# A minibinder against an archaeal CYTH domain-containing protein

The site on this archaeal CYTH domain-containing protein posed a mixed chemical problem. Its strands presented isoleucine, leucine and alanine side chains, while the adjoining loops carried charges and polar backbone groups. A binder had to cover the nonpolar surface without burying those polar groups unpaired.

Target sequence: MNIEIERRFFVNSLKFKDLIFEKSLQITQYYLDEYLYDDNILEINGQRITFGDTMFHQAKVWRLRKIADEFWLSGKSEKIDSIALEFEKKISENEYKEIKENLTVKPIKKTRHHWKNGEHLWEIDVFEEGLSPLIIAEIELENKDEDFEIPSWVEKEITNEKQWSNAQLFSKINP

Starting binder, 80 residues: SEELRREKLGEMLKLAAQFLAAGLITRAEYEAIAARLRAQAAAVRDDREIRELFNRFQREMGDLYMRIYPERQARGEIPQ

Here is the predicted structure of the unmutated complex.
Amino acid sequence: MNIEIERRFFVNSLKFKDLIFEKSLQITQYYLDEYLYDDNILEINGQRITFGDTMFHQAKVWRLRKIADEFWLSGKSEKIDSIALEFEKKISENEYKEIKENLTVKPIKKTRHHWKNGEHLWEIDVFEEGLSPLIIAEIELENKDEDFEIPSWVEKEITNEKQWSNAQLFSKINP
Amino acid sequence: SEELRREKLGEMLKLAAQFLAAGLITRAEYEAIAARLRAQAAAVRDDREIRELFNRFQREMGDLYMRIYPERQARGEIPQ
């Protein structure tokens, strides 16, 4: 379990083209509608995933994610401003495939670019398919009131605009 | 093992520090939690006890977080 302090912004697509990224990752993610907790076991679409050390009942949403060659389950609490409680577990490819097999929904597909600016890492998500040409940048902070430089390619802050959350974007492509 | 004790204590202290950095607890509350965690981690006898301590702390902090959200909603700081 971890605290995430994250601020989110729209991106100027013209200025974005000139950036040099440290790396880029292909992300496919699904939001899961049905899950049960039983002690340290999370049951999703008939799959039982054991989390040896952690209870997950504080998560409000669960995501099934493929990030490059890695497979993850990610749980997230309700947000308080820029703050969320996050639960992450790396899973096997077989666990991913078995959970995915019973899904009838379309995933969010995006390319995540890592852009470093001093001590701050920006994650710039270029959304694909039905969400193209949306670009959203995220910066993860160590402190709620931490100052950071606003890059010239950053536009409107959307941190607390729920319509631009990944959960709402997922709902938009799965009406 | 000593390695697991140090690892889990480090993870718990990091989570408490994150709650402080997020403004979810005060400095005084953080210091009390950190002191308690160090004493509890020093008292564990094996890997089972350190894992039990870790799981209890994760639940404690998750429950604390879940209490803060309704309090802020009641004050009109987040939508109903």

Every structure and binding outcome here was computed, not measured.

In the starting model, binder helix 1 lay against target N2, I3 and I5 and reached the loop at N143 and K144. Binder helix 3 covered much of the target segment from S77 to L85. Each variant was made from the incumbent, the best design at that point, and compared with it. All mutations were in the binder.

## Helix 1, its following loop and helix 3

For Q18->T/Y69->K, the predicted outcome was a large loss of affinity. Binder Q18 had hydrogen-bonded to target N2 and the I3 backbone, and binder Y69 had rested on target E78 and I80. The variant could not be placed reliably on the target. Threonine may have been too short to keep those bonds, but the two mutations' effects could not be separated.

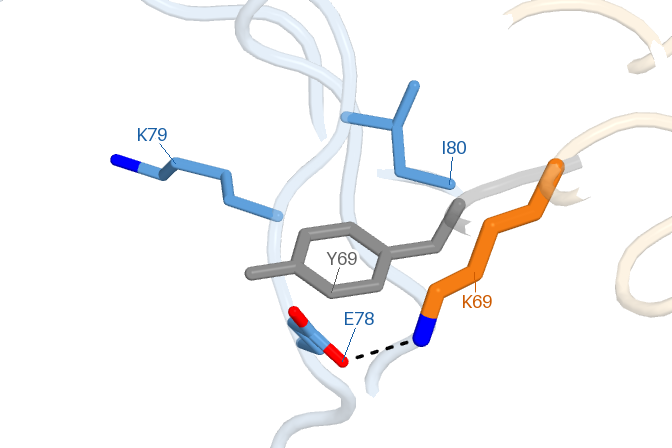
Y69->K beside target E78, K79 and I80, with the old side chain in gray, the new one in orange and target residues in blue. Only one of the repeated predictions is pictured each time, with dashes for its possible hydrogen bonds; the text counts only contacts that most of the models share.

L15->P likely made a far poorer binder than the incumbent. The leucine had leaned on target N2, and with proline no dependable binding mode emerged. Proline lacks the amide hydrogen that a helix needs, so it probably distorted helix 1.

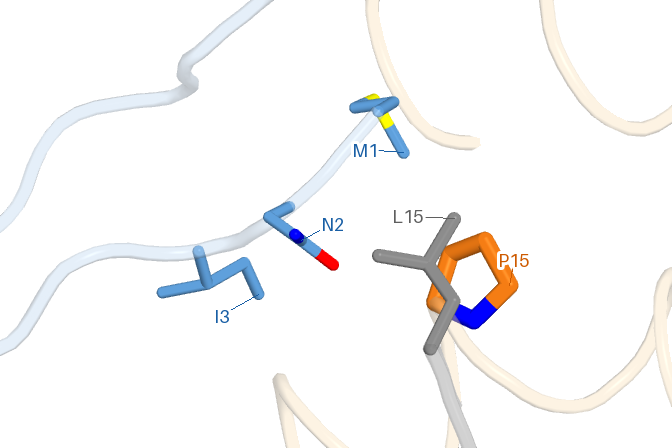
L15->P with target M1, N2 and I3.

The computed binding call for L24->S/Y65->D was a large loss. Binder L24 had only grazed target I3, I80 and I83. Binder Y65 had contacted target I3, S77, I80, A84 and L85, with hydrogen bonds to S77 and the backbones of E78 and I83. The variant's placement was uncertain. A carboxylate amid those nonpolar residues was a plausible cause, although the serine may also have contributed.

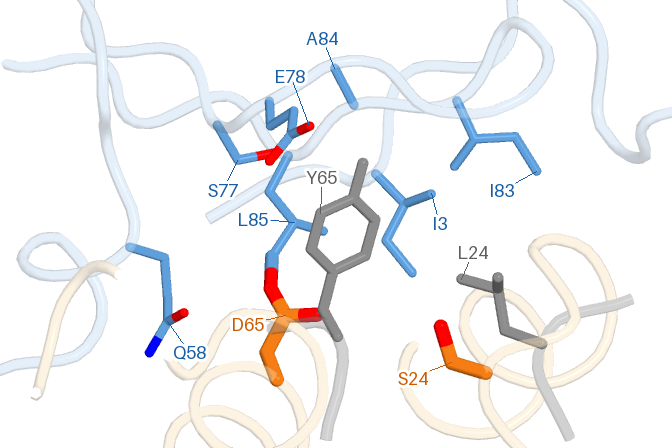
Y65->D and L24->S among target I3, Q58, S77, E78, I83, A84 and L85.

Compared with the incumbent, L24->I produced looser predicted binding. The leucine's contacts had been faint, and the variant gave no trustworthy complex, so contacts did not explain the result. A beta-branched side chain may have suited this binder loop less well.

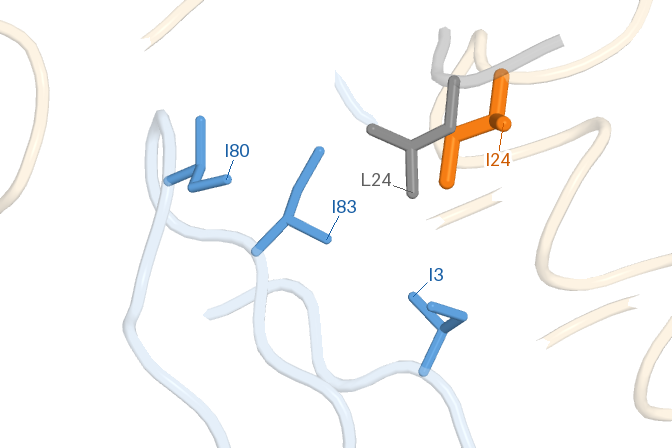
L24->I near target I3, I80 and I83.

In the A22->G/Y65->M variant, modelled recognition of the target was about equal to that of the incumbent, which was kept. Glycine only brushed target I5 and I83, where alanine had sat snugly. Methionine gave up the tyrosine's hydrogen bonds but lay against target I80, I83, A84 and L85. Binder Q18 lost its bond to the target I3 backbone, and binder I68 lost contact with target I80. New contacts may have compensated: binder M66 reached target S77 and L85, and binder Y69 hydrogen-bonded to target D81.

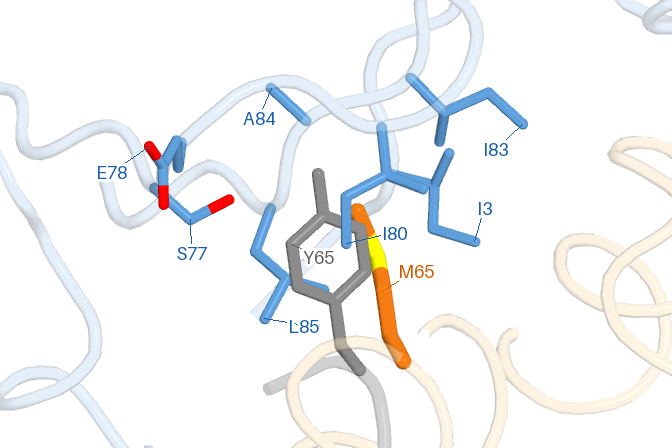
Y65->M with target I3, S77, E78, I80, I83, A84 and L85.

For R51->F, the prediction was a loss of affinity. This helix 3 arginine had no lasting contact with the target, and the variant could not be positioned with confidence. Contacts offered no explanation, though an effect on the binder's own fold was possible.

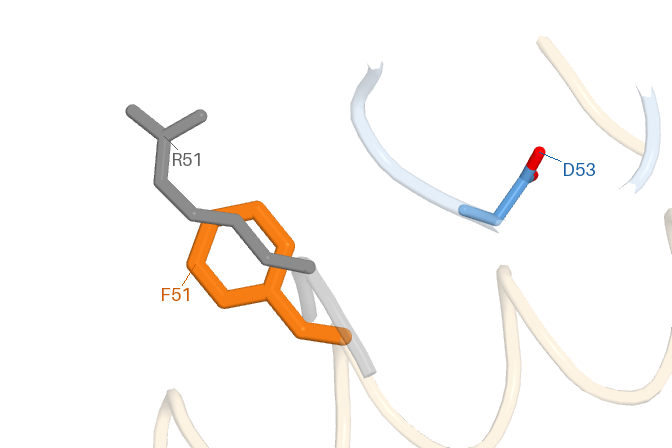
R51->F with target D53.

A22->Y likely gave a much poorer binder than the incumbent. The alanine's methyl group had fitted against target I5 and I83, whereas tyrosine yielded no reliable complex. Since glycine had been tolerated alongside Y65->M, the position probably had room only for a small residue.

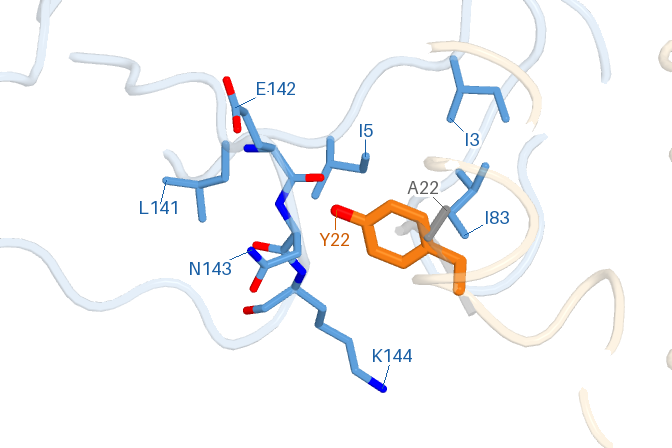
A22->Y among target I3, I5, I83 and L141 through K144.

## The target loops around I80 and K144

The computed binding call for Y69->L was a gain, and this variant became the incumbent. Leucine covered target E78 and I80 as tyrosine had, while binder Y65 lost its contact with target A84. These contacts did not account for the gain, but a compact aliphatic side chain may have fitted against I80 more comfortably than a ring.

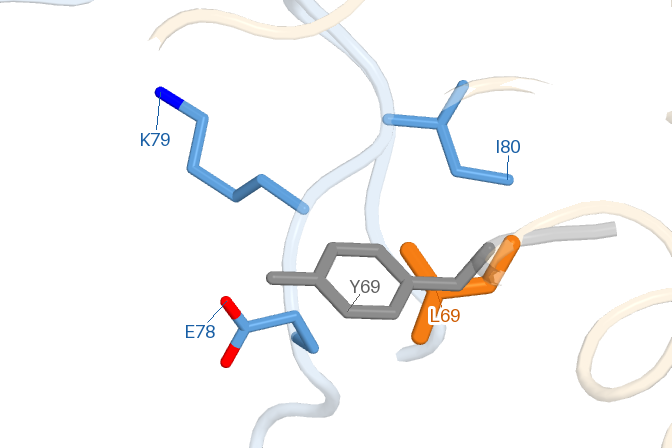
Y69->L beside target E78, K79 and I80.

Against the new incumbent, A21->L produced roughly equivalent predicted binding and was not retained. Both residues touched target N143 and formed a backbone-to-backbone hydrogen bond with target K144. That bond involves no side chain, and the extra carbons apparently added little.

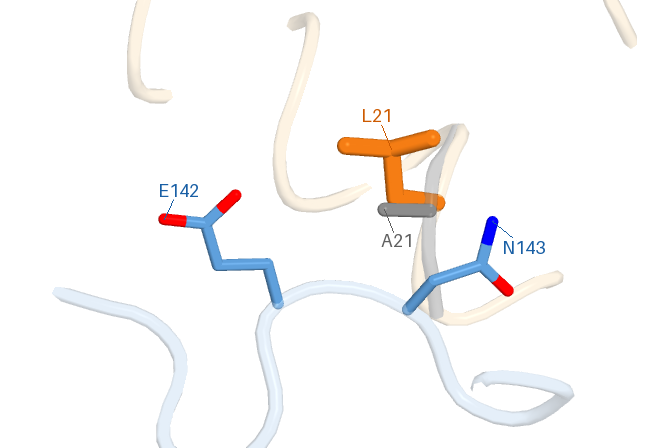
A21->L beside target E142 and N143.

In the Y65->L/E77->W variant, predicted recognition was far poorer than in the incumbent. Leucine touched only target I83 and L85 and made none of the tyrosine's hydrogen bonds. Binder E77 had skimmed target D81, and tryptophan found no stable partner. The binder shifted, gaining bonds from its D63 to target H57 and Q58 but losing helix 1 contacts with target I3, N143 and K144. Leucine may have lacked the reach of tyrosine or methionine, though it was not tested alone.

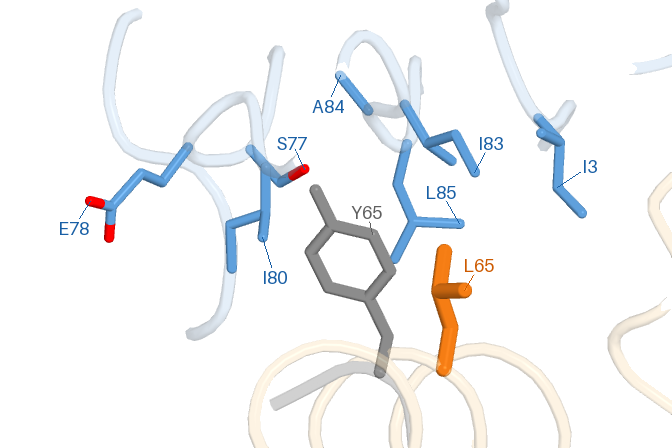
Y65->L with target I3, S77, E78, I80, I83, A84 and L85.

For Q73->K, the predicted outcome was essentially no change in affinity, so glutamine stayed. Lysine turned a marginal contact with target E78 into a salt bridge. Such pairs often yield little at a surface, where water already solvates both charges, and that may have applied here.

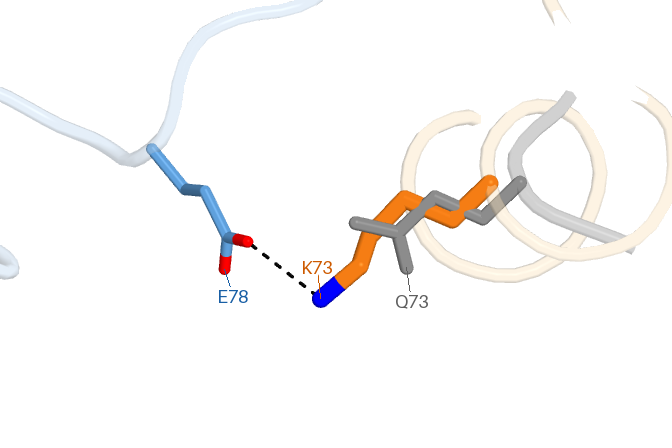
Q73->K with target E78.

A21->G/P70->R likely made a better binder than the incumbent, and both mutations were carried forward with Y69->L. Glycine gave up the contact with target N143 but kept the backbone bond to K144. Neither residue at binder position 70 engaged the target steadily, while binder Y65 regained contact with target I3 and A84. Removing proline may have regularized helix 3, or glycine may have let helix 1 settle differently. Neither mutation could be credited alone.

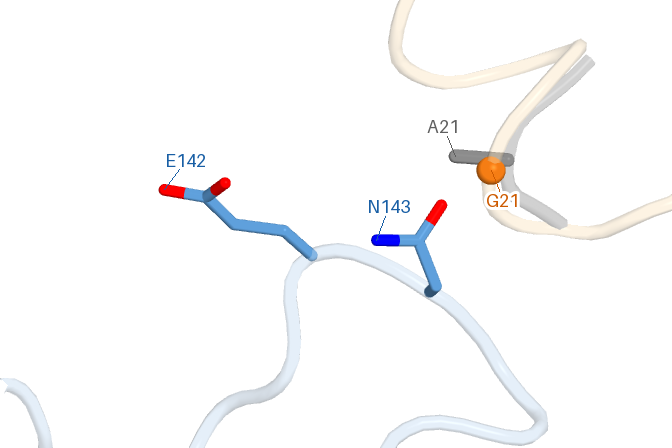
A21->G beside target E142 and N143.

## The nonpolar patch and the target's N-terminus

The computed binding call for I68->L was no appreciable change, and isoleucine was kept. Leucine made only glancing contact with target I80, and a hydrogen bond from binder Q73 to target E78 disappeared. Both interactions therefore seemed to be of secondary importance.

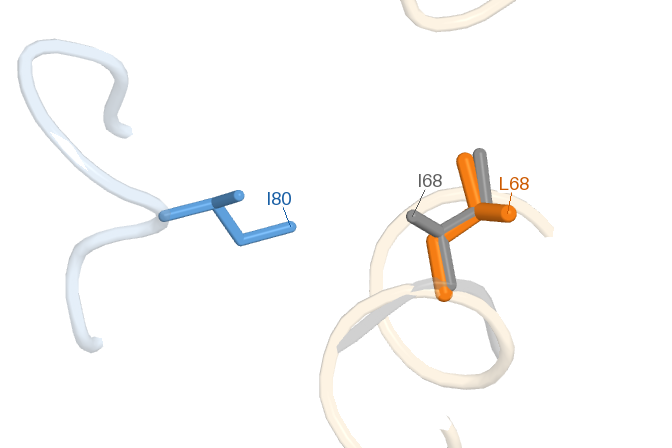
I68->L with target I80.

Relative to the incumbent, L24->F/L69->M produced looser modelled binding. Phenylalanine pressed more fully on target I3, I80 and I83, and methionine still covered target E78 and I80. However, binder Y65 lost its bond to the target I80 backbone, as did binder Q73 to target E78. Either new side chain might have displaced these polar pairings.

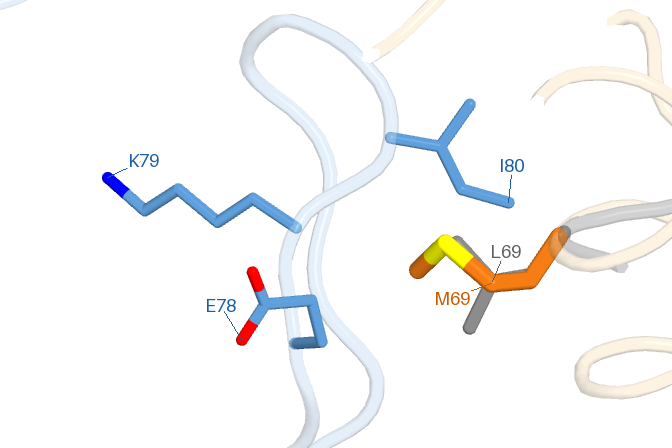
L69->M beside target E78, K79 and I80.

In the L15->E variant, recognition was predicted to be poorer than in the incumbent. Leucine had lain against target M1 and N2, whereas glutamate scarcely reached M1. Binder Y65 also lost contact with target I3 and A84. A charged group probably made a poor substitute for nonpolar packing at the target's N-terminus.

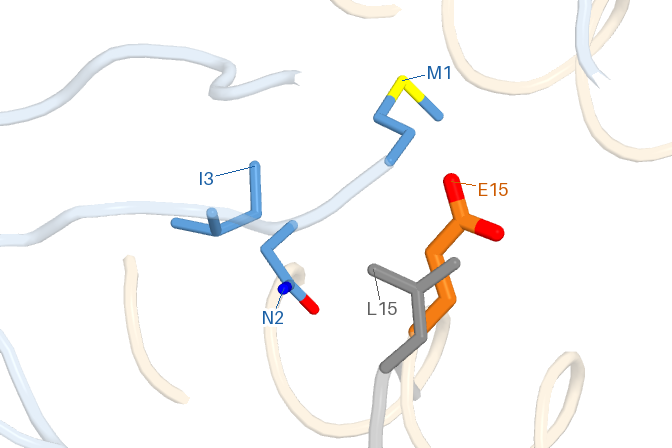
L15->E with target M1, N2 and I3.

For L69->P, the predicted outcome was a large loss of affinity. Proline kept neither of leucine's contacts with target E78 and I80, and the binder moved. Binder Y65 lost its bond to the target I80 backbone and its contact with A84, and binder R72 came away from I80. Disruption of helix 3 probably compounded the loss of the leucine.

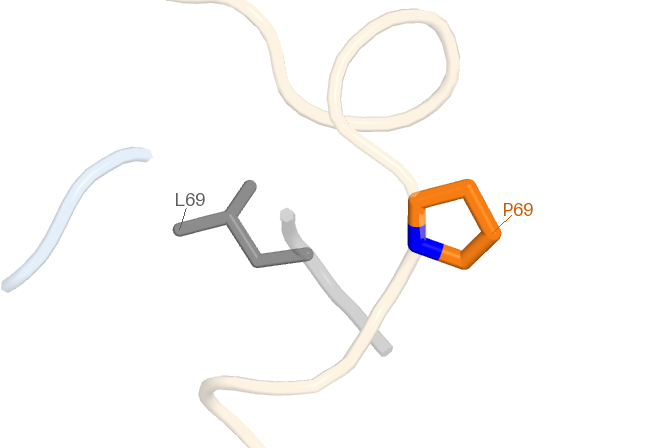
L69->P, with the old binder superimposed on the new pose and no target residue near enough to be drawn.

## The interface as a whole

The best design carried A21->G/Y69->L/P70->R. It was predicted to bind far better than the starting design, with a confidently modelled interface.

Final sequence: SEELRREKLGEMLKLAAQFLGAGLITRAEYEAIAARLRAQAAAVRDDREIRELFNRFQREMGDLYMRILRERQARGEIPQ

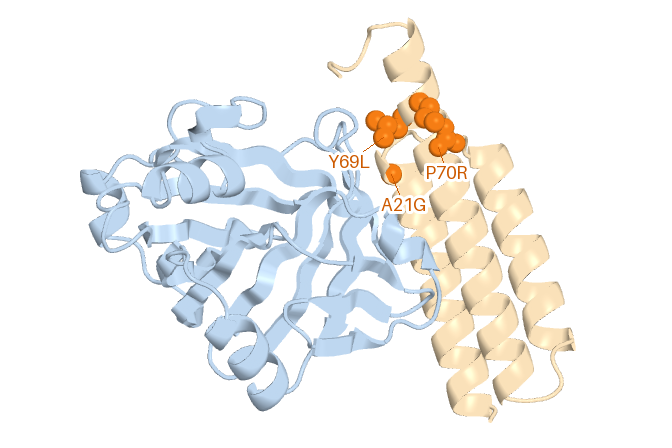
The final complex, with the target in pale blue, the binder in pale orange and side chains that differ from the start as orange spheres.

The predictions favored a long, largely nonpolar side chain at binder position 65. Tyrosine there covered target I3, I80, A84 and L85 while hydrogen-bonding to S77 and nearby backbone, and methionine was tolerated together with A22->G. At binder position 69, leucine was preferred to tyrosine against target E78 and I80. Binder I68 and R72 also lay on I80, and R72 paired with target D81.

On helix 1, the models favored leucine at position 15, a small residue at 22 and a backbone bond from 21 to target K144, which glycine, alanine and leucine all supplied. Binder Q18 and F19 engaged target I3, though neither was tested alone. Glycine at 21 and arginine at 70 were favored as a pair, and binder L24 and R51 were best left unchanged despite their sparse contacts.

The predictions argued against proline in either contact helix, a bulky ring at 22 and negative charge at 15. Less certainly, because each came with a second mutation, they also argued against aspartate or leucine at 65. An extra salt bridge to target E78 brought no predicted benefit.